Researcher: The target is the tail assembly chaperone of Fionnbharthvirus, or possibly one domain of it.

Target sequence: MTDTSAVNALLSAKLRPQSTAELAPFGVYAHGGGRGKPVVVTAVYSTPARAFARLADAALLLSAAGYVVEDTRGPSVLVSWPQDAADELAEKRLESFYRWQAFQMRADEARAEYERLDALQEGRA

Starting binder, an 89-residue minibinder: SELDEMSKEELIEWIRDDVEFLRYALEHAVYLGEKLADDEEGDESNKKFSRKMKKELKAFFKIVRKALKKKGIKDYPLDEIYEELMGIV

Folding the sequences together gives this model.
């Protein structure tokens, strides 16, 4: 269940081509994804202003088509269907819960060791 | 063309700044694509992206090399930068 082909088709049909002979190789591309994971949509342009402007246009088109669009810290967005986005969030929440539980277990072990050593020291005093 | 209207100094600065952004964009895209691929279709789409970006980089650097030649700039290390970007994708 990947939306990469559908995202590329939508962008090819709706996003206006940007053509300059000196800069013609660059554009907006969808890649990655699979099995309910987000599709990466990247604006590869020679300048930040062009990249982010085109990325914003692509994000608006994708949002209008019903995709969930998540910003990143760069010239890419993550694109998914609402159900796939909800499933991914649930998976991340579960991973975070197990990580938190692991830290809690280590903290409990450290506290128990401290209390054991403290009891031994006081028995000698 | 925008490149032809630049001075020598403007062109060199543009190349430096735009190549640095392009490096960042490609590294970011490759990282996210690899992190988020979860099956053969995802892996294949990342390979198609890499092949496409290699073609785009080749065409881009031909344009930049031509612009440098028109300005008479002969000692700019464009080939080294090209190889760095090709290695990212």
């Amino acid at each position: 269940m990947t939306d990469t082909s559908a995202v590329n088709a939508l962008l090819s049909a709706k996003l206006r081509p940007q053509s300059t002979a000196e800069l013609a190789p660059f554009g907006v591309y969808a890649h990655g994804g699979g099995r309910g994971k987000p599709v990466v949509v990247t604006a590869v342009y020679s300048t930040p202003a062009r990249a982010f402007a085109r990325l914003a246009d692509a994000a608006l088109l994708l949002s209008a088509a019903g995709y969930v669009v998540e910003d990143t810290r760069g010239p890419s967005v993550l694109v998914s269907w609402p159900q796939d986005a909800a499933d991914e969030l649930a998976e991340k929440r579960l991973e975070s819960f197990y990580r938190w539980q692991a830290f809690q277990m280590r903290a409990d072990e450290a506290r128990a060791e401290y209390e054991r050593l403290d009891a031994l020291q006081e028995g000698r005093a | 063309s925008e490149l032809d209207e630049m001075s020598k100094e403007e062109l060199i600065e543009w190349i430096r700044d735009d190549v640095e952004f392009l490096r960042y964009a490609l590294e970011h895209a490759v990282y996210l694509g690899e992190k988020l691929a979860d099956d053969e279709e995802g892996d294949e789409s990342n390979k198609k992206f890499s092949r496409k970006m290699k073609k785009e980089l080749k065409a881009f650097f031909k344009i930049v090399r031509k612009a440098l030649k028109k300005k008479g700039i002969k000692d700019y290390p464009l080939d080294e930068i090209y190889e760095e970007l090709m290695g990212i994708v």

Where is the site?

Modeller: It spans the target's strands around Tyr29, Val40 and Val44, the neighbouring loops, and a helix beginning near Pro48. Two binder helices and their connecting loop lie across it. All structures and outcomes here are computed, and none has experimental confirmation.

Researcher: What does L36V/M53P do to the starting binder?

Modeller: It is predicted to be severely damaging. Binder Leu36 originally touches target Leu78, and Met53 lies against target Tyr29 and Val44, but the variant has no reliable placement. Proline probably disrupts the second helix, though the shorter valine may contribute.

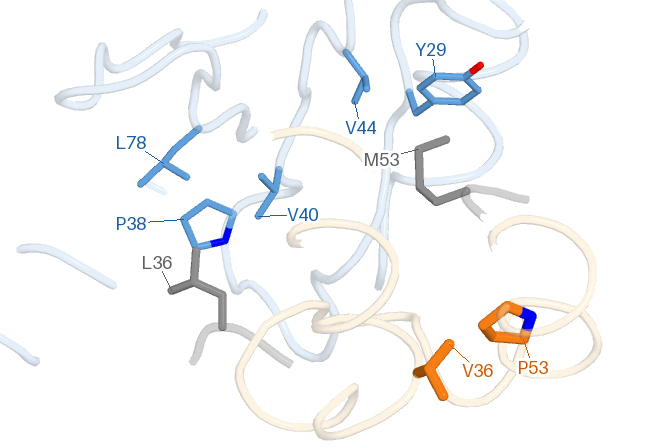
L36V/M53P laid onto the earlier pose near target Tyr29, Val44 and Leu78, with old side chains gray, new ones orange and target residues blue. Each close-up shows one of several predicted models, with close polar atoms joined by dashes; the discussion ignores those that don't recur across predictions.

Researcher: And F49Y/M53F?

Modeller: The modelled interface deteriorates. Binder Tyr49 keeps the phenylalanine's contacts with target Tyr29 and His31, while Phe53 retains those of methionine and adds target Phe26. Nothing obvious is lost, so the contacts don't explain the decline.

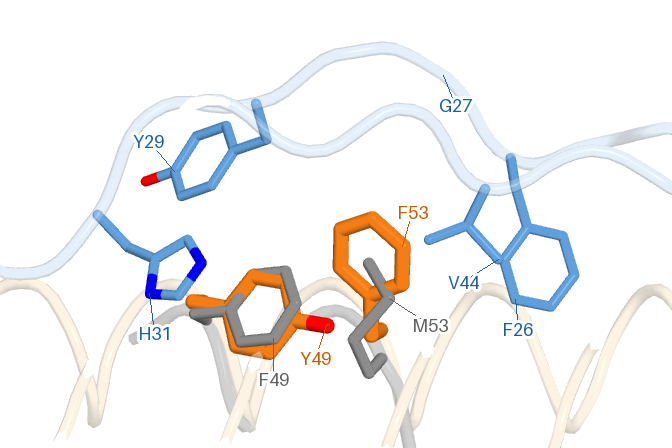
F49Y/M53F beside target Phe26, Tyr29, His31 and Val44.

Researcher: What about E56A, in the second helix?

Modeller: That is predicted to be advantageous, and it becomes the working design. Binder Glu56 rests against target Pro25 and Phe26 and hydrogen-bonds to Tyr29. Alanine gives up the bond but keeps the nonpolar contacts, plausibly sparing the cost of holding a charge against those rings. Binder Asp38 also gains hydrogen bonds with target Gly33 and Arg35.

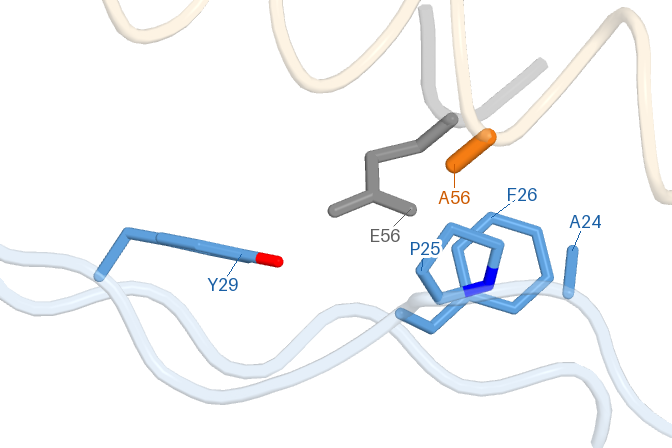
E56A with target Pro25, Phe26 and Tyr29.

Researcher: How does A25N/A29D compare with that?

Modeller: The modelled interface deteriorates sharply. Binder Ala25 only grazes target Pro75, and Ala29 sits against target Thr42. Asn25 makes fuller contact and Asp29 hydrogen-bonds to target Thr42 and Ser76, but binder Tyr24 leaves Pro75. The new bonds may not repay the cost of stripping water from polar groups in a tight space.

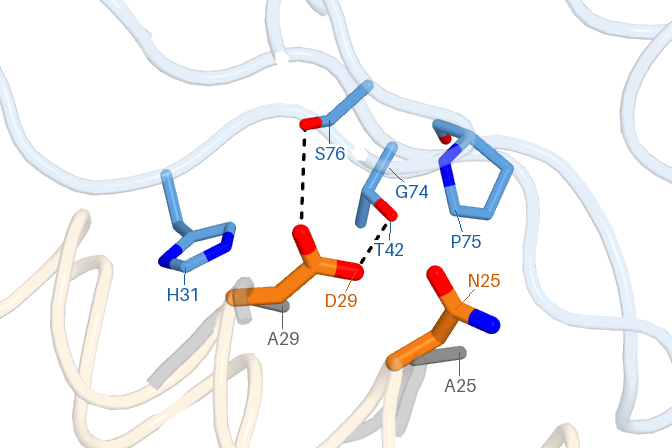
A25N/A29D facing target Thr42, Pro75 and Ser76.

Researcher: What happens with F60Y?

Modeller: It is predicted to be damaging. In the working design, binder Phe60 touches target Phe26 and Ser46, whereas tyrosine touches Pro25 and Phe26. Binder Leu26 also loses target Val44, and Tyr24 loses target Gly74. Accommodating the hydroxyl may shift how the helices sit.

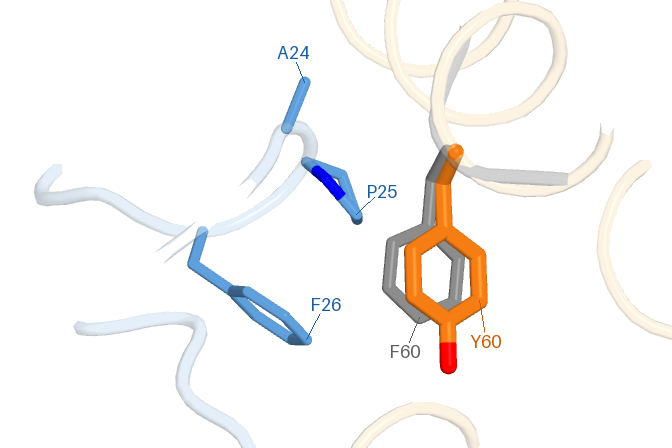
F60Y near target Pro25 and Phe26, with the old binder laid onto the new pose.

Researcher: And A37N, in the connecting loop?

Modeller: It is predicted to be tolerated, with no real change, so the working design keeps alanine. Binder Ala37 brushes target Gly32 and Gly33, while asparagine finds no lasting partner. Binder Asp38 loses its links to target Gly33 and Arg35, which suggests they matter little.

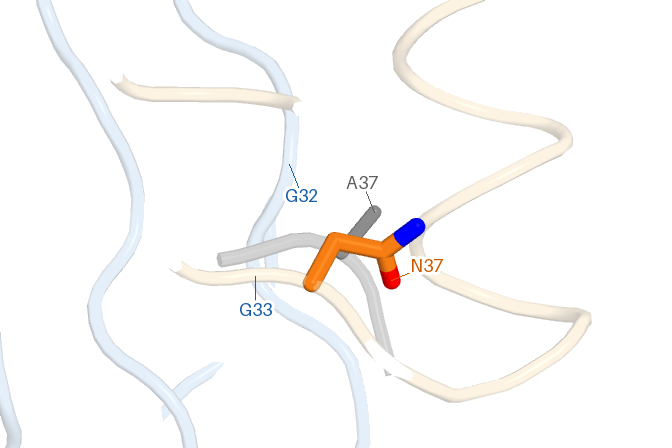
A37N next to target Gly32 and Gly33.

Researcher: What comes of F21H/L32P?

Modeller: Severe damage is predicted, and the binder cannot be positioned with confidence. Its Phe21 had covered target Thr47, Pro48, Ala51 and Pro75, and its Leu32 had met target Val40 and Thr72. Histidine is more polar than that patch would seem to suit, and proline can break the first helix. Either could be responsible.

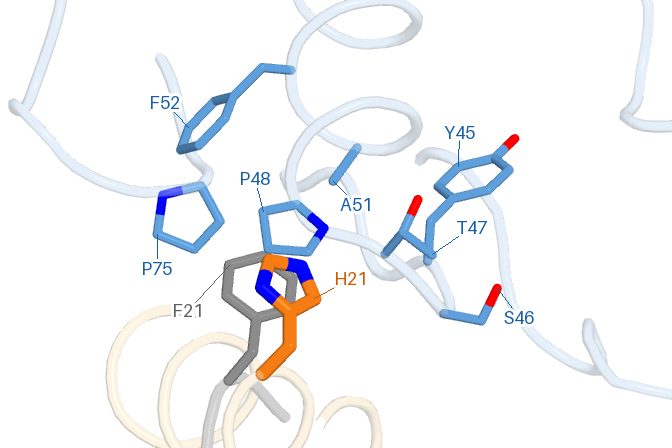
F21H among target Thr47, Pro48, Ala51 and Pro75.

Researcher: How about L32V/E41I?

Modeller: The modelled interface deteriorates greatly. Binder Val32 keeps target Val40 but no longer reaches Thr72. Binder Glu41 had hydrogen-bonded to target Ser5 while lying near the like-charged Asp3, and isoleucine makes no stable contact. Both new residues branch close to the backbone, which helices favor less, but their effects cannot be separated.

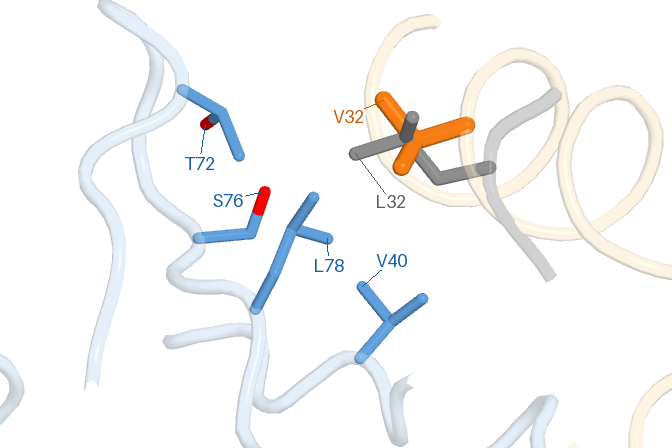
L32V with target Val40, Thr72 and Leu78.

Researcher: And G33N/F49L?

Modeller: This pair is predicted to be highly damaging, leaving no trustworthy bound arrangement. Binder Gly33 lies just within reach of target His31, Gly32 and Val40, so a side chain there may crowd them. Leucine also removes the ring that binder Phe49 sets against target Tyr29 and His31.

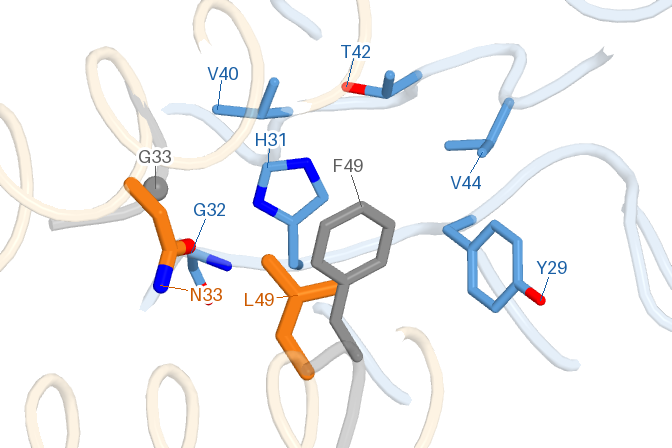
G33N/F49L near target Tyr29, His31, Gly32 and Val40.

Researcher: What does Y24E/L36Y do?

Modeller: The modelled interface improves, and both substitutions enter the working design. Binder Leu36 touches only target Leu78, whereas tyrosine spreads over Pro38, Val40 and Leu78, and its backbone hydrogen-bonds to that of target Gly33. Glu24 gives up the old tyrosine's contacts with target Arg73, Gly74 and Pro75, and binder His28 loses target Thr72 and Gly74. Broader nonpolar coverage by Tyr36 is the likelier benefit, though it is not isolated.

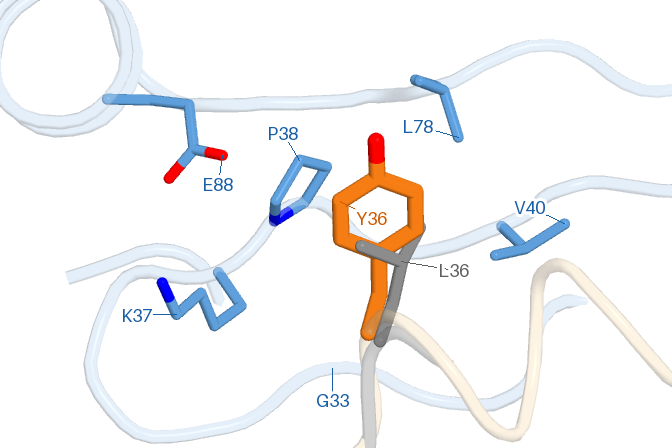
L36Y with target Gly33, Pro38, Val40 and Leu78.

Researcher: What about F21Y/E41Y?

Modeller: That is predicted to be damaging. Binder Tyr21 keeps target Thr47 and Pro48 but loses the phenylalanine's contacts with Ala51, Phe52 and Pro75. Tyr41 replaces the glutamate near target Asp3, hydrogen-bonding to that residue and the backbone of Thr4 and Ser5. One reading is that these bonds cannot offset a poorer fit at binder position 21.

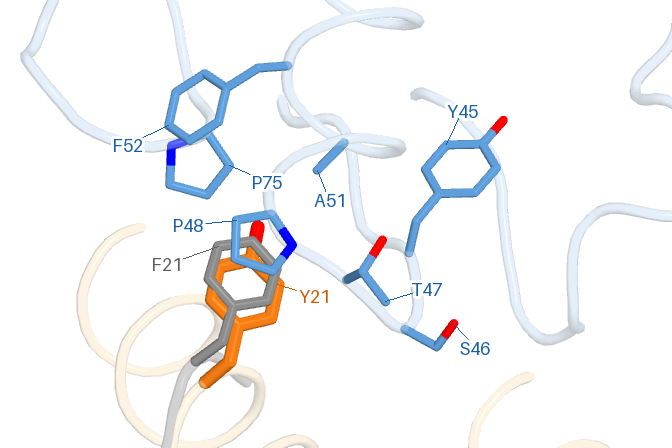
F21Y beside target Thr47, Pro48, Ala51, Phe52 and Pro75.

Researcher: And M53Q/A56K?

Modeller: The modelled interface deteriorates steeply. Binder Gln53 keeps target Tyr29 but trades methionine's contact with Val44 for Phe26. Lys56 keeps target Phe26 and loses Pro25. A long, charged side chain may fit badly where alanine sat, although this pair alone cannot assign the blame.

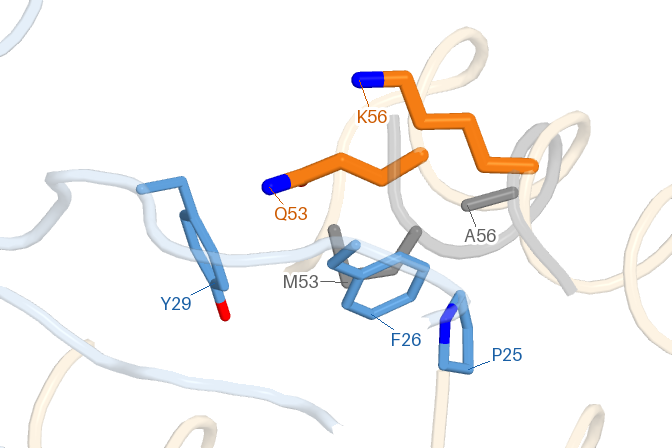
M53Q/A56K near target Pro25, Phe26 and Tyr29, with the old binder laid onto the new pose.

Researcher: How does A56N fare?

Modeller: It is predicted to be damaging. Asparagine keeps target Pro25 and Phe26 and restores the hydrogen bond to Tyr29, while binder Ile63 loses target Leu23. Both glutamate and asparagine make that bond yet trail alanine, so being small and nonpolar appears to matter more here.

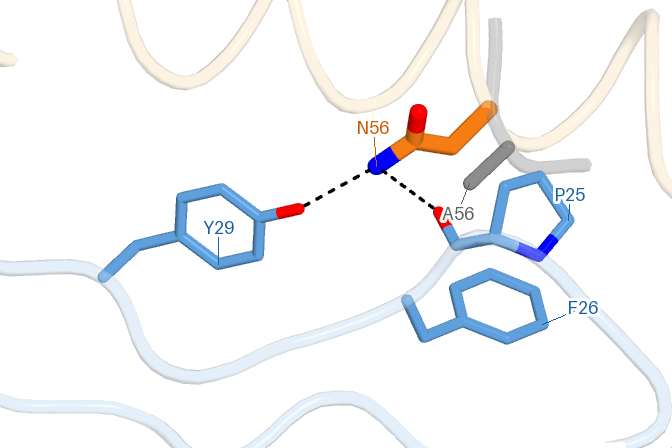
A56N with target Pro25, Phe26 and Tyr29.

Researcher: What happens with D18R/M53Q?

Modeller: The pair is predicted to be advantageous and joins the working design. Binder Asp18 simply touches target Ser46, while the longer arginine hydrogen-bonds to it and reaches Thr47. Gln53 keeps target Val44 but loses Tyr29, and binder His28 hydrogen-bonds to target Thr72 and the Gly74 backbone. Neither substitution can take sole credit, but glutamine's presence here makes Lys56 the stronger suspect in M53Q/A56K.

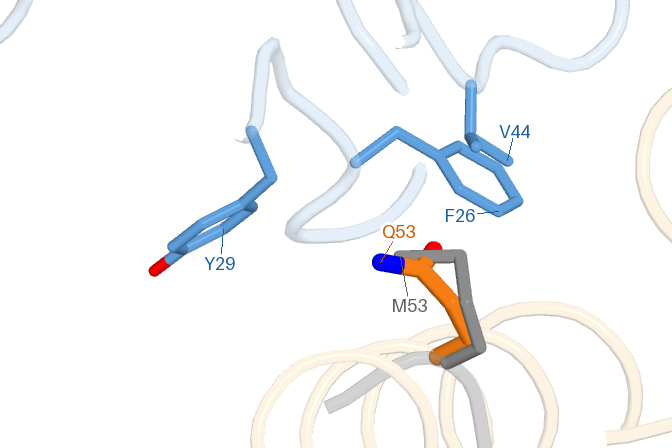
M53Q beside target Phe26, Tyr29 and Val44.

Researcher: And L22F?

Modeller: The modelled interface deteriorates substantially. Binder Leu22 sits against target Phe26 and Ser46, while phenylalanine leaves Phe26 for Val44, Tyr45 and Ser46. Binder Arg18 now bonds to the backbone of target Ser46 instead of its side chain. The ring may be too bulky for the leucine's place.

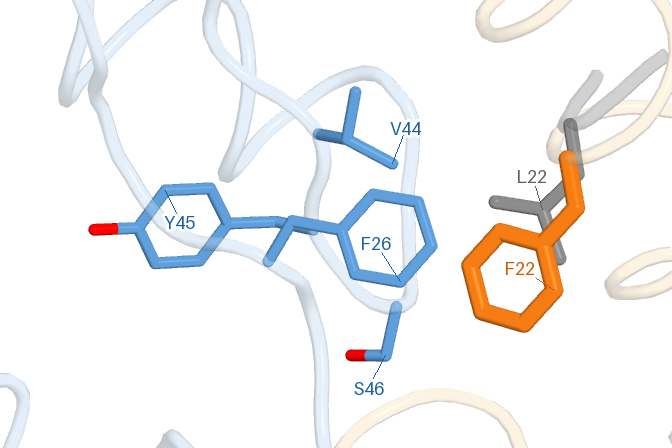
L22F among target Phe26, Val44, Tyr45 and Ser46.

Researcher: What about R18H/N46Y?

Modeller: It is predicted to be very damaging. Binder His18 still touches target Ser46 and Thr47 but lacks arginine's hydrogen bond. Binder Asn46 had bonded to target His31 and the Gly32 backbone, while tyrosine holds no persistent contact. Losing these polar anchors is a plausible cause, with each one's share unknown.

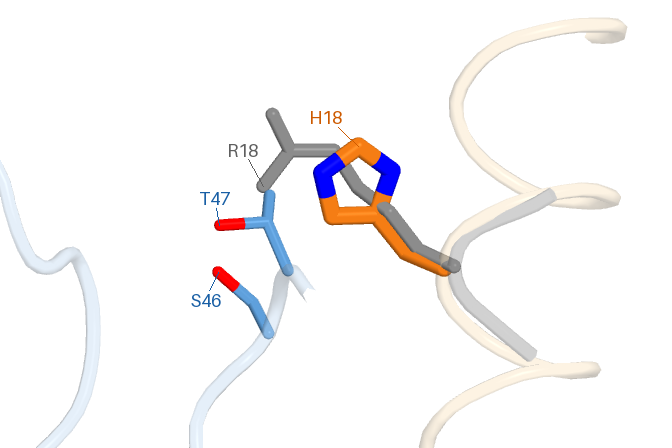
R18H next to target Ser46 and Thr47.

Researcher: Which design comes out best overall?

Modeller: The one carrying D18R/Y24E/L36Y/M53Q/E56A. Its modelled interface is greatly improved over the start, and the prediction is confident.

Final sequence: SELDEMSKEELIEWIRDRVEFLREALEHAVYLGEKYADDEEGDESNKKFSRKQKKALKAFFKIVRKALKKKGIKDYPLDEIYEELMGIV

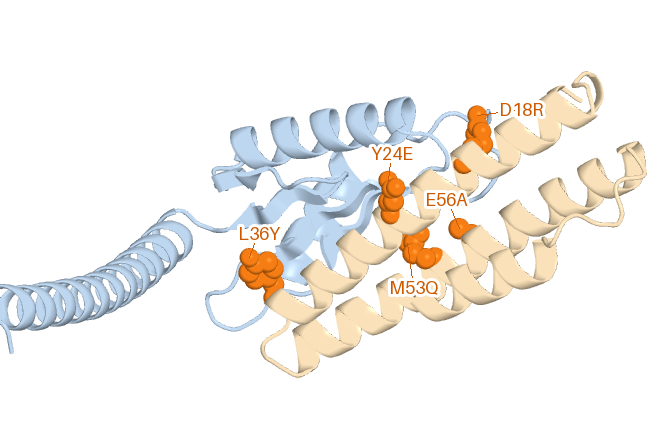
The whole final complex, with the target pale blue, the binder pale orange and side chains that differ from the start as orange spheres.

Researcher: So what does this target want from a binder?

Modeller: The predictions favor closely fitted nonpolar side chains. The clearest cases, from single substitutions, are binder Leu22 and Phe60 against target Phe26 and Ser46, and a small Ala56 against target Pro25 and Phe26. Paired substitutions also point to binder Phe21 on the patch around target Pro48, Leu32 and Tyr36 around target Val40, and Phe49 against target Tyr29 and His31.

Polar groups appear useful where binder Arg18 meets target Ser46, His28 meets target Thr72, and Asn46 meets target His31 and Gly32. The predictions favor keeping binder positions 25, 29 and 33 small, while position 37 seems more permissive. They disfavor proline within the helices, a ring at binder position 22, a hydroxyl on the ring at 60, and larger polar residues at 56, even ones that add a hydrogen bond.